User: What chemical problem does this site on the flavodoxin-like domain-containing protein pose for a nanobody?

Advisor: Two helices and their adjoining loops mix small and nonpolar residues with charged ones. A binder has to cover the nonpolar patches without stranding the charges away from water. Every structure and binding outcome here is computed, not measured.

User: These are the sequences, each numbered sequentially rather than by an antibody scheme.

Target: MKIAIRYYTKSGNTRKLAEAIGRAIGVAPEDISNPLTEDVDLLFLGSSVYKAGVDKAVKRFISDLDVKVGKIVNFSSAALISGTYRQVKKLAAARGIAMADEEFHCKGSFHGLFKSHPDTVDLKNAGAFAENVVAGGK

Starting nanobody and first baseline: QVQLVESGGGLVQAGGSLRLSCAASGIILSINVSAWYRQDPGKQRALVARIFRSGLTAYDDSVKGRFTISRDNAKNTVHLQMNSLKPEDTAVYYCNAVIADTFESYWGQGTQVTVSS

Folding the sequences together gives this model.
């Protein structure tokens, strides 16, 4: 099973999640500026939302995928909404890429809200989430 | 530099058991994920069992209930207890480890398991 991790973040919040996921499943995370160069069975895709929607960089990353992706597994941090799952699912569907029903999201710091988030509990939960997804996918 | 050495393979009759061991040596900071793979002639290596840093385990459907992966962190060893062996389990078995800080993947040299009918 081939696994990749890609993330987009402006503040570093989602990078912290990606790093926790990467340590848990033994996969080096990379920013979405690094395109996928080979087919993958699972793509863990992370994004931050500071207002209402995913950044256009995430939209472009998905639209520009030129390798086969078996399934996208979403993770996110957000201050004002409950994550990015629904928005990423719509983008994936436009490319005919399946989404895992399992997803992870937590609070992230934004203009004084949720300072110190993602915290150590959030990171532990992100790691456990990723392990369970990989174990379930075999 | 990390070296993985498998042991415990051999010839066994169907219904028997084997215990494979994978010892890690060298400069080891931390192992995040350990696994056992098998390889049939002319085929790609296939995952048999995996153990995560948390202790969570995952198995290929063909070995569930018969094989058990375990880890001894004090000795930097990973084991595969193989029970109720079938001729179809005949293969070369490789251990694999992924290092926490570098994400480097290391492989052992392989150990032959042969199950006679």

What does V33Y/F103I do?

Advisor: The modelled interaction gets much weaker. In the baseline, binder V33 in CDR1 rests on target I25, and F103 in CDR3 covers target G22 and the G26 to P29 loop. The variant has no reliable placement, so neither edit can be singled out.

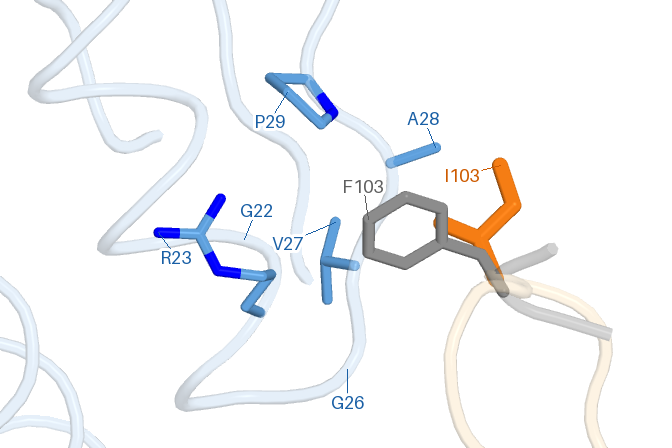
F103I near target G22 and G26 to P29, with the old side chain gray, the new one orange and target residues blue. Throughout, dashed lines are the polar contacts of just the one model drawn; a bond that most other predictions lack is treated as absent in the text.

User: And T57A/F103I?

Advisor: This pair is predicted to diminish binding. In CDR2, A57 grazes target A135, where T57 had no steady contact, and binder F52 loses A135. I103 reaches target R23 but gives up G22 and P29, suggesting that a branched chain spans less of this patch than a ring.

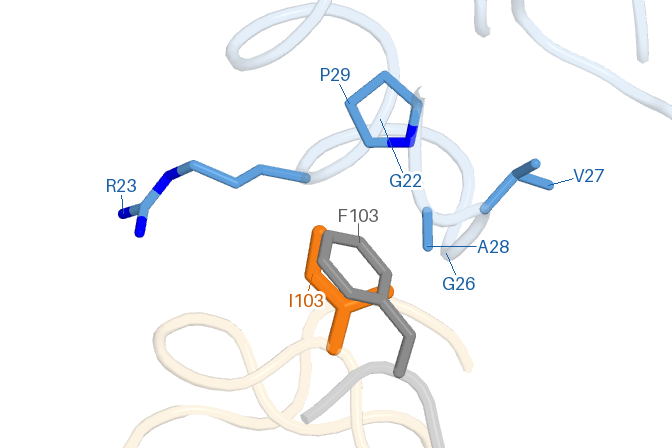
F103I beside target G22, R23 and G26 to P29.

User: What about R53K/S54Y in CDR2?

Advisor: The modelled interaction gets weaker. Binder R53 only brushed target E131, while S54 hydrogen-bonded to it. Both new residues bond to E131 through backbone, with K53 also touching target A24 and Y54 reaching K124 and G127. Broader contact apparently does not compensate for replacing the original pair.

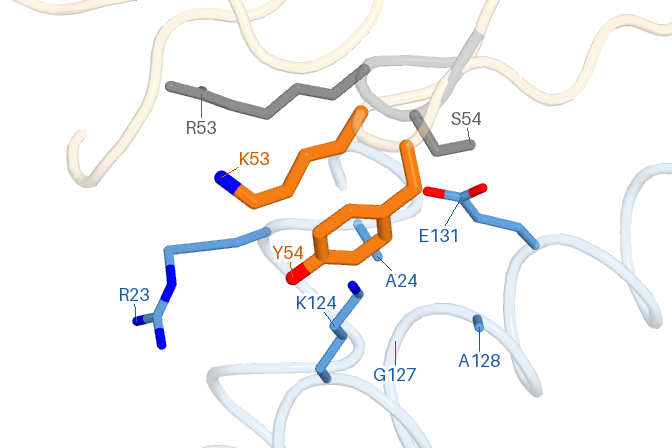
R53K/S54Y near target A24, K124, G127 and E131.

User: How does I28T/S34M in CDR1 fare?

Advisor: It is predicted to boost binding and becomes the baseline. Neither position steadily touches the target, before or after. Elsewhere, binder V33 gains target G26, F103 trades G26 for R23, F52 loses A135, and N32 loses its hydrogen bond to the R23 backbone. The effect may be indirect, through loop shape.

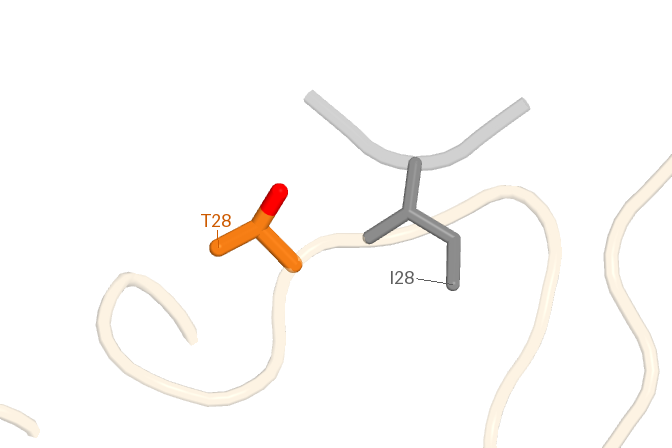
I28T, with no target residue close enough to draw.

User: What happens with S54D/L56Y?

Advisor: The modelled interaction gets far weaker. Binder S54 bonded to target E131, and L56 lay against E131, N132 and A135, but the variant finds no dependable pose. Aspartate could repel E131, or tyrosine could crowd the helix.

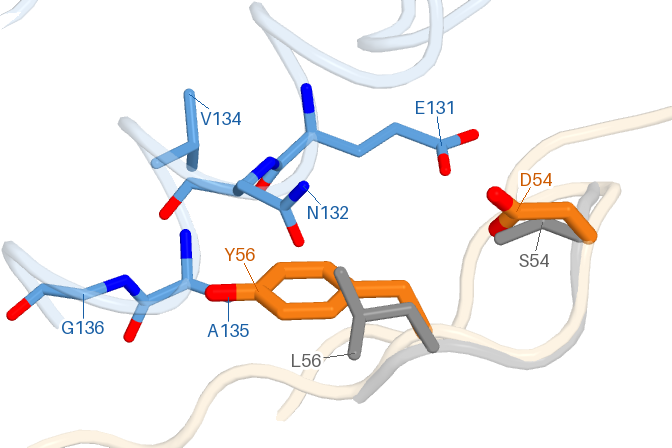
S54D/L56Y beside target E131, N132 and A135.

User: And R50V/F103V?

Advisor: Predicted binding diminishes sharply. Binder R50 in CDR2 lightly touched target I3 and V134, while F103 spanned G22, R23 and V27 to P29. The variant cannot be placed with confidence. Both valines shorten the reach, and either could be responsible.

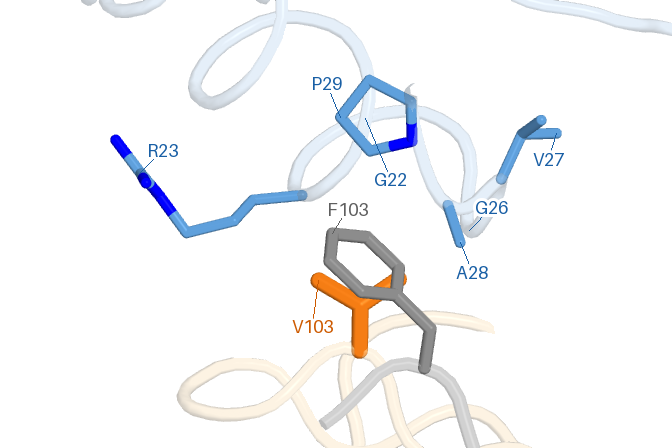
F103V beside target G22, R23 and G26 to P29.

User: What does S30V do in CDR1?

Advisor: It makes the modelled interaction weaker. Neither serine nor valine steadily contacts the target. Binder N32 regains its R23 backbone bond, D61 forms a salt bridge with target K138, and G26 passes from binder V33 to F103. These contacts do not explain the decline.

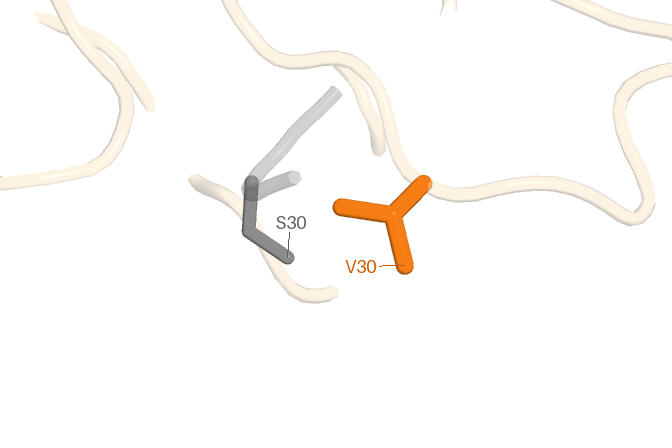
S30V, with no target residue near enough to show.

User: How about I31N/A100V?

Advisor: The modelled interaction gets stronger, and both edits join the baseline. Binder position 31 has no steady contact either way. In CDR3, A100 only skimmed target R23, whereas V100 sits against it. Arginine's hydrocarbon stem can suit a nonpolar neighbor, though N31 may also contribute.

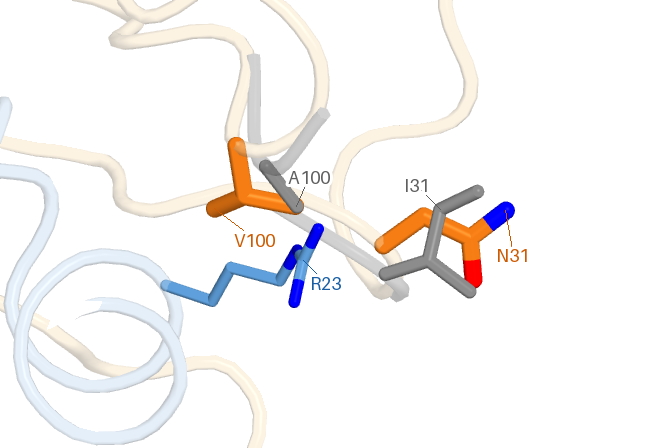
I31N/A100V, with target R23.

User: What about V98F in CDR3?

Advisor: This edit is predicted to boost binding and is carried forward. Binder V98 touched target G26, while F98 extends across G26, V27 and A28. Binder R50 gains a hydrogen bond to the target I25 backbone, and F103 exchanges V27 for E19. Glycine leaves the backbone accessible, which probably suits a flat ring.

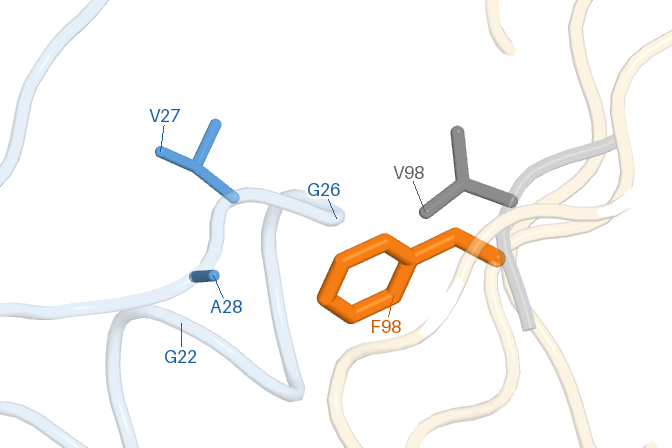
V98F beside target G22, G26, V27 and A28.

User: And S54Y by itself?

Advisor: Alone, it is predicted to diminish binding greatly. The serine's hydrogen bond to target E131 gives way to a glancing tyrosine contact. Binder R50 also loses its I25 bond, R53 its contact with target R23, and A58 its contact with V134. The bulkier residue seems to unsettle CDR2.

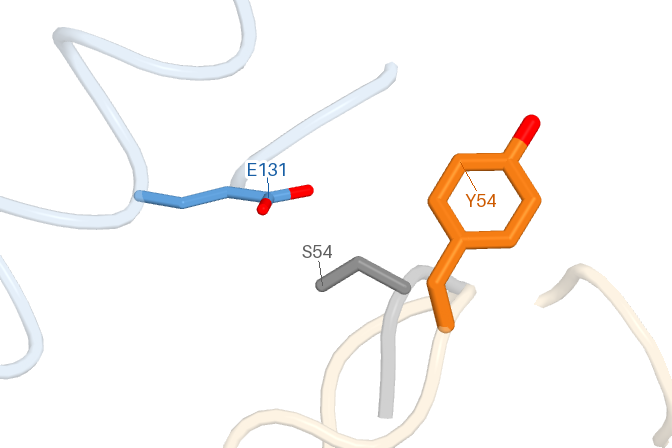
S54Y beside target E131.

User: What does V33H do?

Advisor: The modelled interaction gets much weaker. Binder V33 nestled against target I25 and G26, and with histidine no trustworthy pose emerges. As with the earlier tyrosine, a larger, more polar ring may not fit this spot.

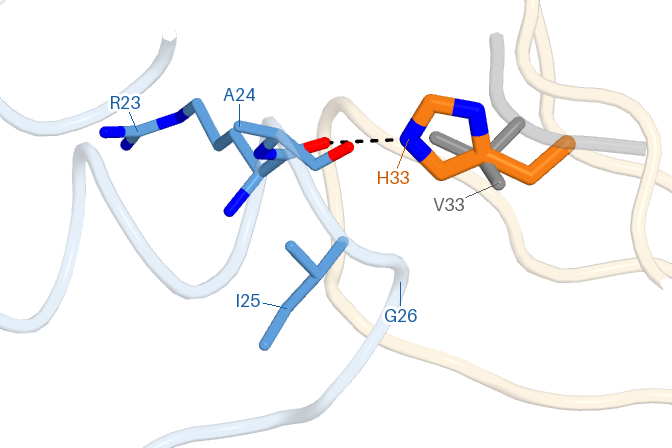
V33H near target R23 to G26.

User: How does R50P/F52R fare?

Advisor: A steep drop in binding is predicted. Binder R50 bonded to the target I25 backbone, and F52 bridged I25, E131 and V134. The variant's placement is uncertain. Proline cannot donate that bond and may distort the strand, while arginine brings charge to a partly nonpolar patch.

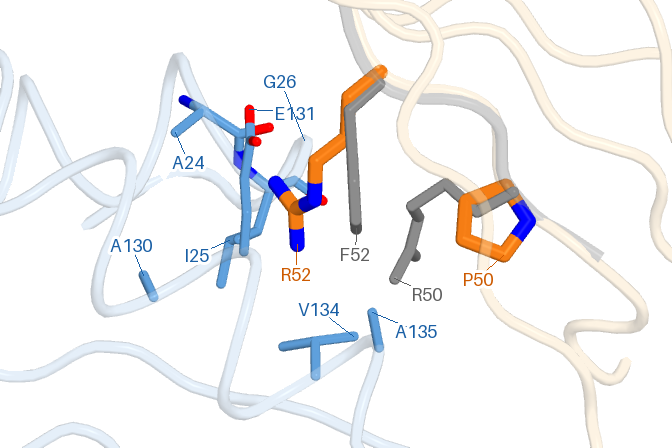
R50P/F52R near target I25, E131 and V134.

User: What about F103N?

Advisor: It is predicted to diminish binding severely. Binder F103 covered target E19, G22, R23, A28 and P29, but asparagine merely brushes A28 and P29. Binder R53 also leaves R23, shedding both a contact and a like-charge pairing. This single edit suggests the patch needs a broad nonpolar face.

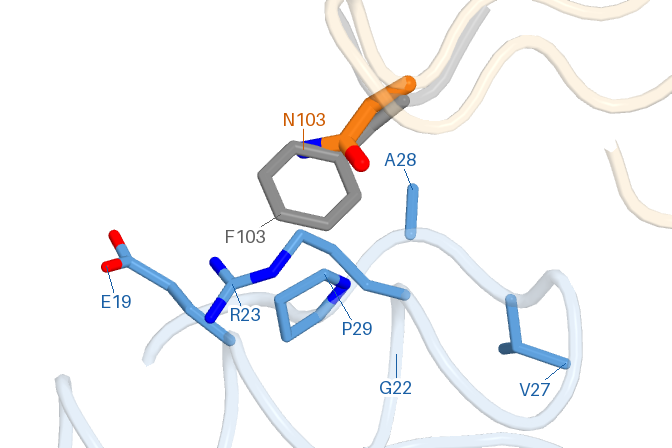
F103N among target E19, G22, R23, A28 and P29.

User: And F52S?

Advisor: Here the modelled interaction gets far weaker. Serine keeps contact with target E131 and hydrogen-bonds to it, but abandons I25 and V134. Binder Q44 gains target E38 and R50 leans on I25, while R53 leaves R23. A polar bond seems a poor substitute for a ring linking the helices.

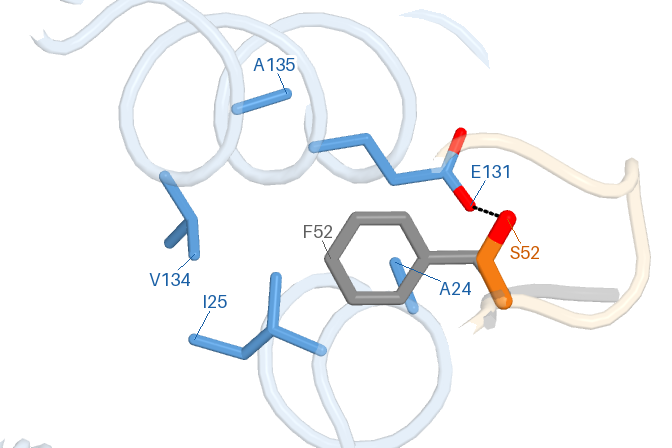
F52S near target I25, E131 and V134.

User: What happens with F98L?

Advisor: The predicted loss of binding is large. Leucine retains target G26 but not V27 or A28. Binder R50 loses its I25 bond, R53 loses its R23 contact, and F103 swaps E19 for V27, although K64 gains target K138. Since valine also reached only G26, being nonpolar appears insufficient without the ring's breadth.

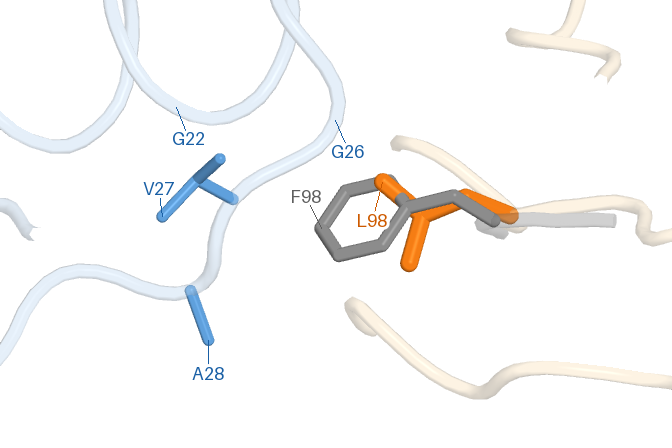
F98L beside target G22, G26, V27 and A28.

User: Which design is best overall, and what does this target want?

Advisor: The best carries I28T/I31N/S34M/V98F/A100V. Its modelled interaction is much stronger than the starting one, and its interface is confidently predicted.

Final sequence: QVQLVESGGGLVQAGGSLRLSCAASGITLSNNVMAWYRQDPGKQRALVARIFRSGLTAYDDSVKGRFTISRDNAKNTVHLQMNSLKPEDTAVYYCNAFIVDTFESYWGQGTQVTVSS

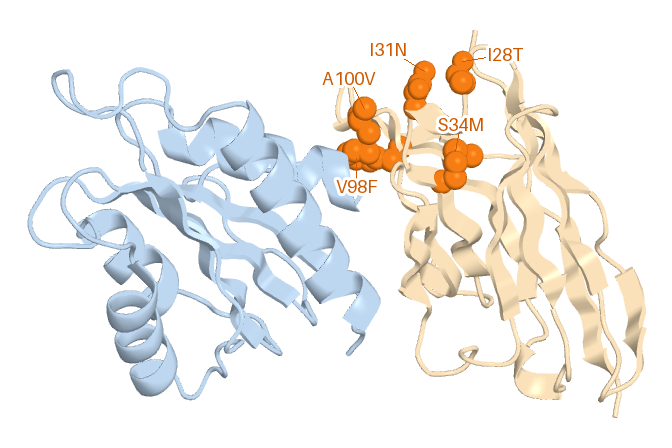
The final complex, with the target pale blue, the binder pale orange and changed side chains as orange spheres.

The predictions favor broad aromatic faces at binder positions 52, 98 and 103. F52 joins target I25 to the helix bearing E131 and V134, F98 covers G26 to A28, and F103 stretches from E19 to P29.

Around them, the models favor compact, nonpolar V33 against target I25 and G26, and small, neutral S54 bonding to E131. Binder R50 bonding to the I25 backbone, L56 against E131 and A135, and V100 against R23 also belong to the favored design, though none was changed alone.

The predictions argue against shrinking the three rings or putting bulky side chains at 33 or 54, even when a new polar bond appears. CDR1 positions without steady contacts, such as S30, can still shift predicted binding.